# A minibinder for a Kocuria GntR family transcriptional regulator

Target sequence: MIEISQASSLPIYVQLINGVLDEIRNGELTAGDKVMSIRSLASQLEIAPNTVARAYGDLEKLGLIVSRGRKGSFVTGDAKVTAETVSNEALLFVESLSNVPDATRTAVLAQIVRLLGG

Starting binder: MSEREEMIKFLKENYGIDLKPEEFKKFLPKILEKHREELKKFVEEYAEEKSEKEIADLFNEKLKKLFVEELKKQ

This is the structural model for those sequences.
């Protein structure tokens, strides 16, 4: 189950990305699984739908999920390998970026995952 | 061609550095750890008013330099 902490220094959408990565790593989500809809997850976590949509867009850019339109979004065939190769060093580096816009932090994370995953 | 494959190709063609994908994947986190403060300063200096693609391109160019620096240390 994905959990959000208001005490965390990470933006909520980054916490969502990390939560999905963890579910893939631990086998709660596997290739071909349908992920919760944006609206359902936003309702469950009591957060704005566009925050979930941003996280899902980033997950798609990272190659972890794919949208199939009205049928929903699904975990990709390579998601487990990609999630397992994202390193703690990469997450720690992104967390250390203290004086940058959130968009910059996301761009750096996405780039590191493209280099490690893909 | 993936971004990793492009970087591996660049390193081979320009510096003679021949990395397999699995070697690249193991080495990148070591660079992020060892050069963390240098990379942090670089990103923080270039962060404002850059698009996602511009930041990614600049970050890749810095990483290429660090790969060369570390792999030519020997």

All structures and binding effects described here are computed predictions, not laboratory measurements.

## The binder's second helix and the target's tail

Trial 1. How does Glu33Arg + Lys40Met compare with the starting binder?

Prediction: It performs about the same in silico, so the start remains the running best. In binder helix 2, Arg33 still touches target Glu89 but removes the pairing of like charges. Met40 lies against target Ser96 and Leu97, as lysine did. Relieving the repulsion brings no evident gain in this combination.

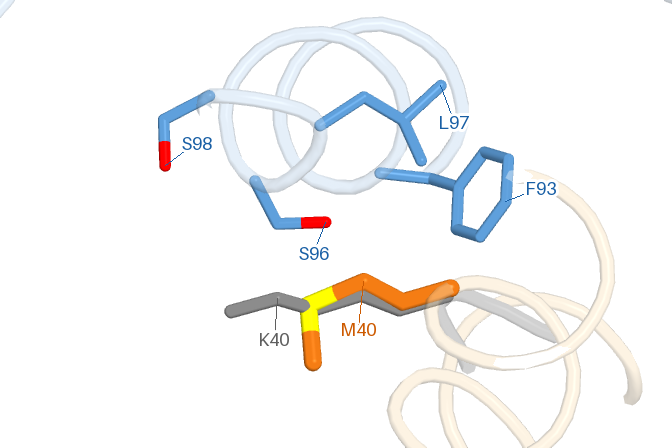
Lys40Met near target Phe93, Ser96 and Leu97, with the old side chain gray, the new one orange and target residues blue. The close-ups each come from a single predicted structure, whose polar contacts are dashed; the text goes by what most predictions agree on, which may be fewer bonds.

Trial 2. What does Arg4Met + Lys25Val + Arg36Pro + Ile55Val do?

Prediction: It underperforms the running best in silico. In binder helix 1, Met4 trades arginine's hydrogen bonds to the target's tail (the backbone of Leu115, Gly117 and Gly118) for nonpolar contact. Pro36 only grazes target Phe93, which arginine leaned on, and may strain helix 2. Both valines keep their predecessors' contacts.

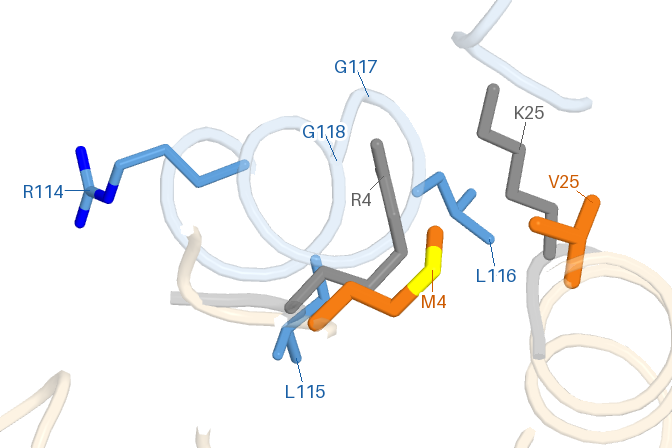
Arg4Met and Lys25Val beside target Arg114 through Gly118.

Trial 3. How does Leu32Ile + Leu39Phe fare?

Prediction: The pair underperforms in silico. Binder residue 32 keeps target Ile112 but exchanges Ala90 for Phe93, the target ring that residue 39 touches both before and after. Both positions remain hydrophobic, which suggests that shape matters here, though neither substitution is tested alone.

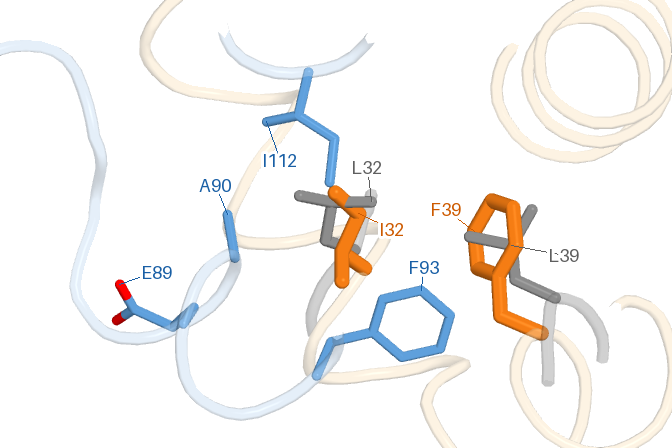
Leu32Ile and Leu39Phe with target Ala90, Phe93 and Ile112.

Trial 4. What follows from Leu32Tyr + Leu39Ile + Ala47Met + Leu63Phe?

Prediction: This variant underperforms in silico. Binder Tyr32 hydrogen-bonds to target Ser87 and the Ala90 backbone but leaves Ile112. Ile39 stays on target Phe93, Met47 loosens the contact with target Thr104, and Phe63 loses a faint touch on target Leu115. The new polar bonds may not repay the lost packing.

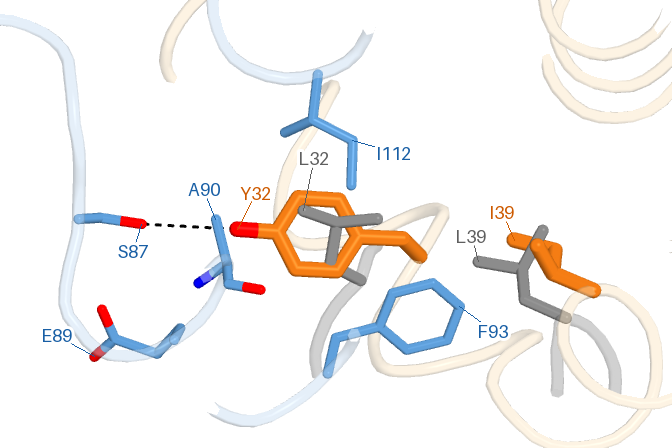
Leu32Tyr and Leu39Ile near target Ser87, Ala90, Phe93 and Ile112.

Trial 5. What happens with Leu32Trp + Lys40Ile + Val43Gly + Leu63Ile?

Prediction: It underperforms by a wide margin in silico, with no reliable complex from which to read contacts. Tryptophan may crowd the binder's site beside target Ala90 and Ile112. Glycine removes the side chain that met target Leu97 and Val108, and could also destabilize helix 2.

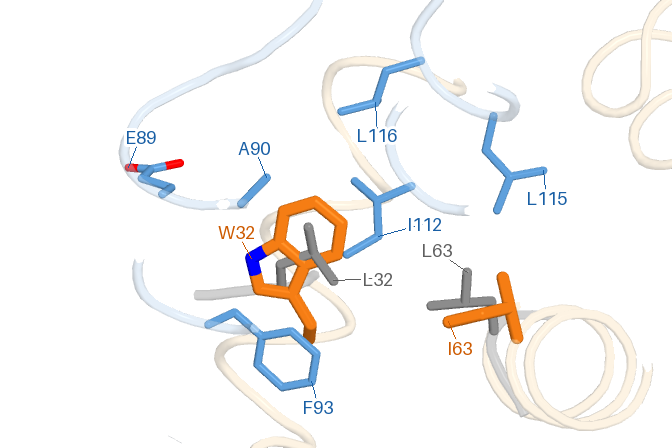
Leu32Trp and Leu63Ile with target Ala90, Ile112 and Leu115.

## Around target Glu89, Phe93 and Gln111

Trial 6. How does Pro29Lys + Glu33Lys + Lys41Ala + Ala56Val compare?

Prediction: It outperforms the start in silico and becomes the running best. Binder Lys29 keeps proline's contacts with target Glu89 and Leu116, though not Ser87, and brings positive charge near that acid. Residue 33 withdraws from Glu89, ending the repulsion, and residue 41 stays outside the interface. In helix 3, Val56 touches target Ala107 as well as Gln111. The gain comes despite a lost salt bridge between binder Glu52 and target Lys61.

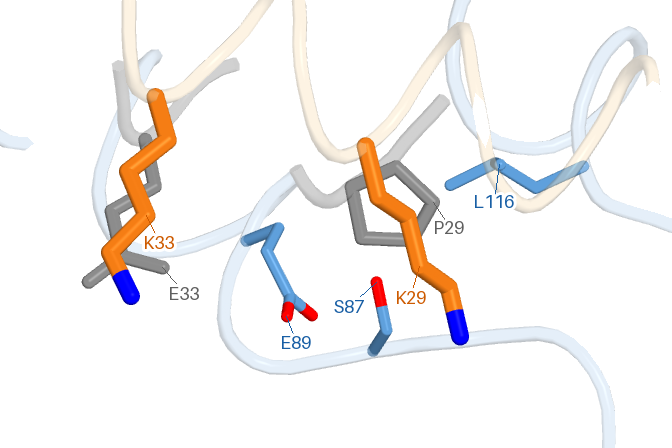
Pro29Lys and Glu33Lys near target Ser87, Glu89 and Leu116.

Trial 7. What is the effect of Glu3Asn + Leu32Phe + Lys40Gln + Glu52Asp?

Prediction: In silico, it falls far below the running best. Binder Asn3 loses glutamate's hydrogen bond to target Gln111, and Gln40 loses lysine's bond to the target Ser96 backbone. Phe32 and Gln40 both reach target Phe93, while Asp52 hydrogen-bonds to target Thr104. These additions apparently do not compensate.

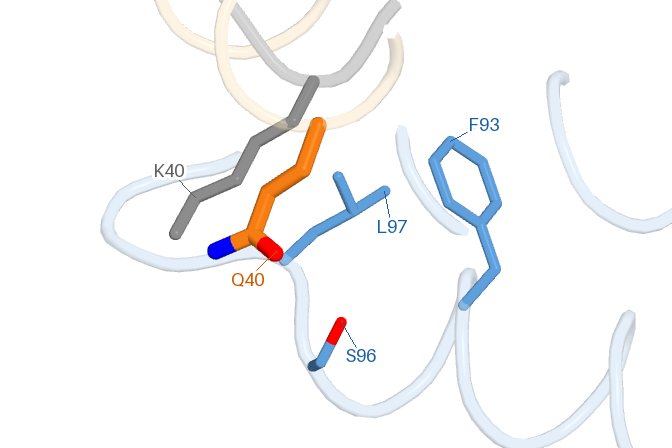
Lys40Gln beside target Phe93, Ser96 and Leu97.

Trial 8. Where does Leu11Phe + Lys25Val + Ala41Lys + Val56Ala land?

Prediction: It draws level in silico, leaving the running best unchanged. Binder residues 11 and 41 have no lasting target contact, Val25 keeps target Leu116, and Ala56 gives up target Ala107. Reversing the substitutions at 41 and 56 without a clear cost hints that Lys29 and Lys33 mattered more in trial 6.

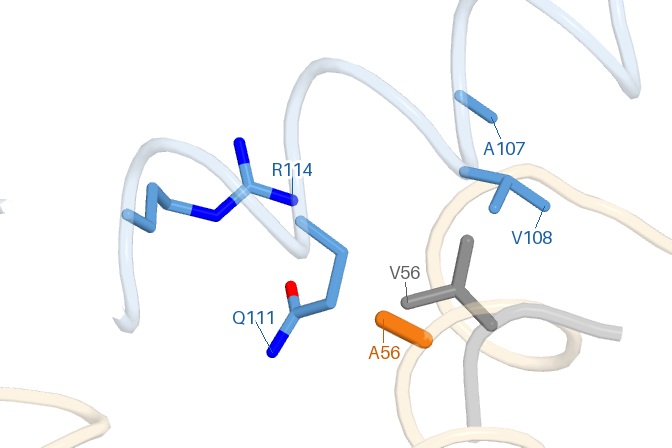
Val56Ala near target Ala107 and Gln111.

Trial 9. What comes of Arg4Asn + Lys40Val + Phe59Ser + Leu63Trp?

Prediction: It underperforms heavily in silico. Binder Phe59 rested against target Phe93, Val108 and Ile112, whereas serine merely brushes Gln111. Emptying that hydrophobic site is a plausible cause, even with Trp63 reaching target Ile112 and Leu115. Asn4 and Val40 also lose hydrogen bonds to the target backbone, at Gly117 and Ser96 respectively.

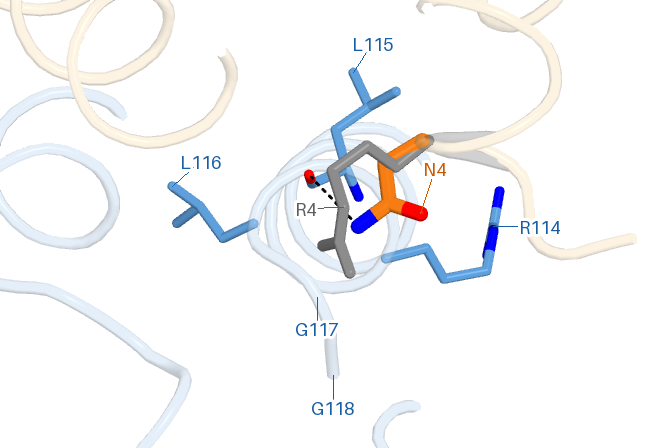
Arg4Asn beside target Leu115 through Gly118.

Trial 10. How does Lys29Phe + Val56Ala + Asn60Gln + Val68Ile perform?

Prediction: It underperforms in silico. Binder Phe29 adds contact with target Ser87 but offers Glu89 no positive charge. Ala56 loses target Ala107, Gln60 keeps the hydrogen bond to target Gln111, and residue 68 remains clear of the target. Since Ala56 was tolerated in trial 8, the lost charge is a reasonable suspect.

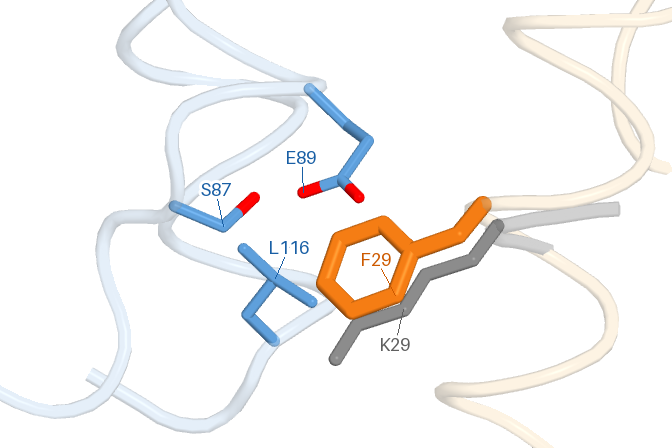
Lys29Phe with target Ser87, Glu89 and Leu116.

Trial 11. What does Arg4Trp + Lys25Ile + Ile55Leu + Val56Ser bring?

Prediction: The variant underperforms severely in silico, and its placement is too uncertain to assign contacts. Binder residues 4 and 25 had met the target's tail, while 55 and 56 met target Thr104, Ala107 and Gln111. Disturbing both areas may be too much, but the cause is unresolved.

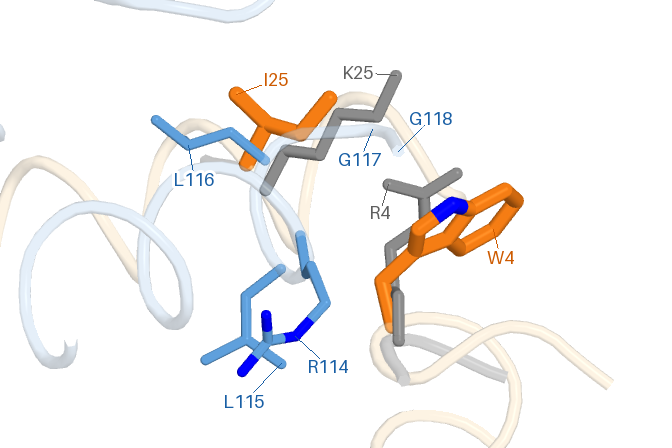
Arg4Trp and Lys25Ile near target Leu115 through Gly118.

Trial 12. How does Leu32Ile + Glu44Leu turn out?

Prediction: In silico, the pair underperforms. Binder Ile32 adds target Glu89 and Phe93 to its contact with Ile112, while Lys29 loses Glu89. Leu44 lies against target Asn99 and Val100 but cannot reproduce glutamate's hydrogen bond to the Ser98 backbone. That target loop may suit a polar partner.

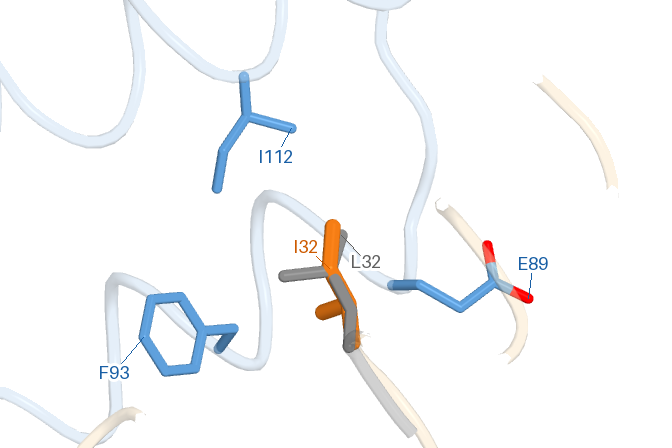
Leu32Ile among target Glu89, Phe93 and Ile112.

## The target's last helix and C-terminus

Trial 13. What happens with Met1Ser + Glu52Pro?

Prediction: This pair outperforms the running best in silico and replaces it. Binder Ser1 hydrogen-bonds to the target Arg114 backbone, where methionine had no stable contact. Pro52 extends its position's contact from target Ala103 to Thr104 as well. Proline often suits the start of a helix and may steady helix 3, but either substitution could supply the gain.

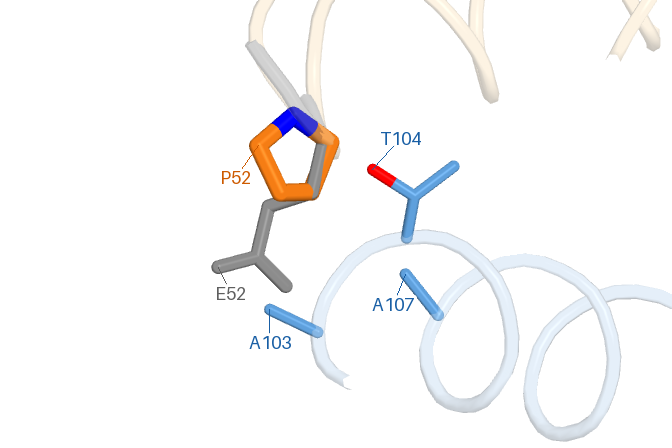
Glu52Pro beside target Ala103, Thr104 and Ala107.

Trial 14. How does Lys25Leu + Leu32Ile + Arg36Gln + Leu39Met fare?

Prediction: It trails the running best by a large margin in silico. Binder Leu25 loses lysine's hydrogen bond to the target Gly118 backbone. Ile32 leaves target Phe93 and Ile112 for Glu89, while Gln36 and Met39 touch Phe93. Every variant carrying Ile32 has underperformed, so its branching close to the backbone may fit poorly.

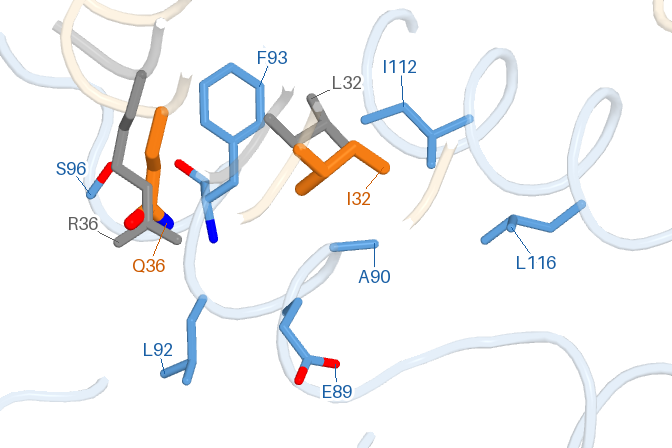
Leu32Ile and Arg36Gln near target Glu89, Phe93 and Ile112.

Trial 15. What is the result of Arg4Ile + Asn60Ala?

Prediction: It matches the running best in silico and is not carried forward. Binder Ile4 touches target Gly118 but loses arginine's bonds to the tail backbone, and Ala60 loses the hydrogen bond to target Gln111. New contacts elsewhere, including binder Val43 with target Val100, may compensate. Those bonds appear dispensable, so Arg4's loss alone is an unlikely explanation for earlier setbacks.

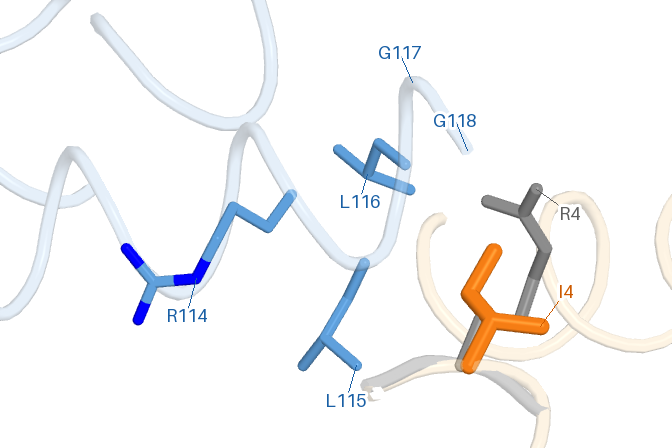
Arg4Ile beside target Leu115 through Gly118.

Trial 16. How does Ser1Ile + Glu3Tyr + Lys25Ile + Val43Thr compare?

Prediction: It underperforms in silico. Binder residues 1, 3 and 25 lose their hydrogen bonds to target Arg114, Gln111 and Gly118, respectively. Thr43 keeps target Leu97 but places a hydroxyl against that nonpolar side chain. The combined loss of bonds or this mismatch could be responsible.

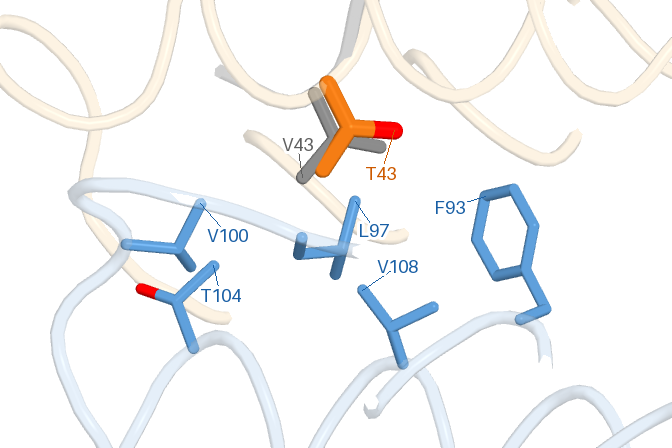
Val43Thr near target Phe93, Leu97 and Val108.

Trial 17. What follows from Ile17Val + Lys25Ser + Ile55Val + Asn60Ser?

Prediction: It outperforms the running best in silico and takes its place. Binder Ser25 hydrogen-bonds to the backbone of target Leu116 instead of Gly118, and Arg4 also shifts its bonding to Leu116. Val55 keeps target Thr104, Ser60 keeps the bond to target Gln111, and residue 17 stays off the interface. Smaller side chains may allow a closer fit, though none is isolated.

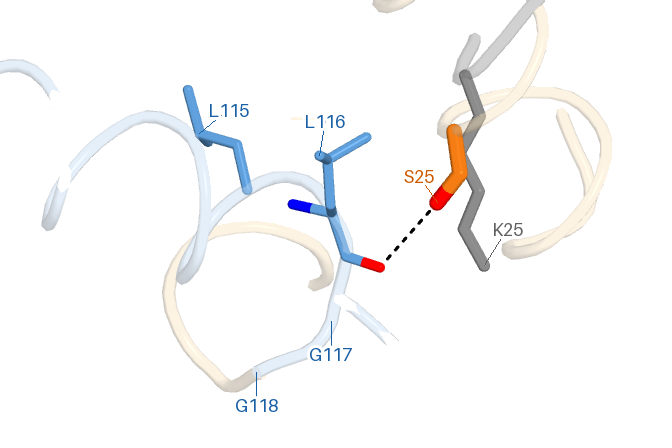
Lys25Ser beside target Leu115 through Gly118.

Trial 18. What does Ser25Gln + Leu28Arg do?

Prediction: It underperforms sharply in silico and is set aside. Binder Gln25 loses serine's bond to the target Leu116 backbone. Arg28 bonds to the backbone of target Leu116 and Gly117 but gives up leucine's contact with Leu115, while binder Arg4 loses its hold on both target leucines. A charged side chain probably suits this hydrophobic spot poorly.

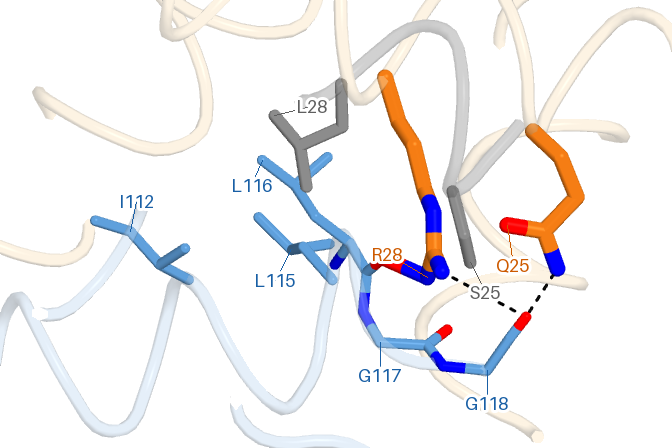
Leu28Arg and Ser25Gln near target Leu115, Leu116 and Gly117.

## What this target wants from a binder

The overall best comes from trial 17 and also carries the substitutions of trials 6 and 13. It far outperforms the start in silico, with a confidently predicted interface.

Final binder: SSEREEMIKFLKENYGVDLKPEEFSKFLKKILKKHREELKAFVEEYAEEKSPKEVVDLFSEKLKKLFVEELKKQ

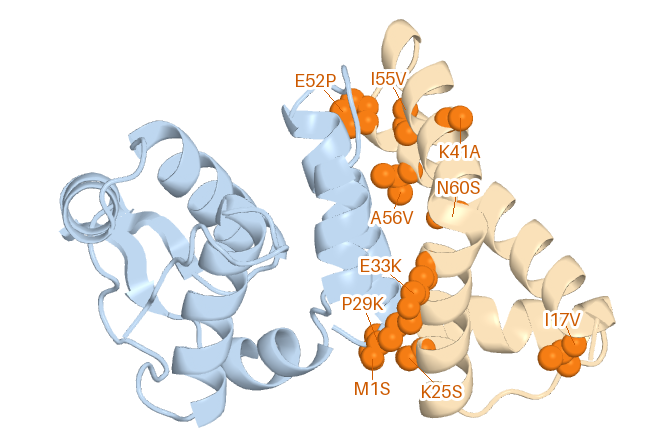
The final complex, with the target pale blue, the binder pale orange and side chains that differ from the start as orange spheres.

The predictions favor a hydrophobic center. Binder Leu32, Leu39, Val43 and Phe59 cover target Phe93, Leu97, Val108 and Ile112, while binder Met7, Phe24 and Leu28 meet target Leu115. Every variant replacing Leu28, Leu32, Leu39, Val43 or Phe59 underperforms, although always with other substitutions present.

At the edges, they favor lysines at binder positions 29 and 33, on the side facing target Glu89, and polar Lys40 and Glu44 for the backbone of target Ser96 and Ser98. Binder Ser25 and Arg4 bond to the target Leu116 backbone, though position 4 can tolerate isoleucine. Compact Pro52, Val55, Val56 and Ser60 in binder helix 3 suit the target helix from Ala103 to Gln111.

The predictions argue against aromatic or beta-branched residues at binder position 32, charge at 28, small or polar replacements at 43 and 59, and proline at 36. They also discourage trading hydrophobic packing for extra hydrogen bonds.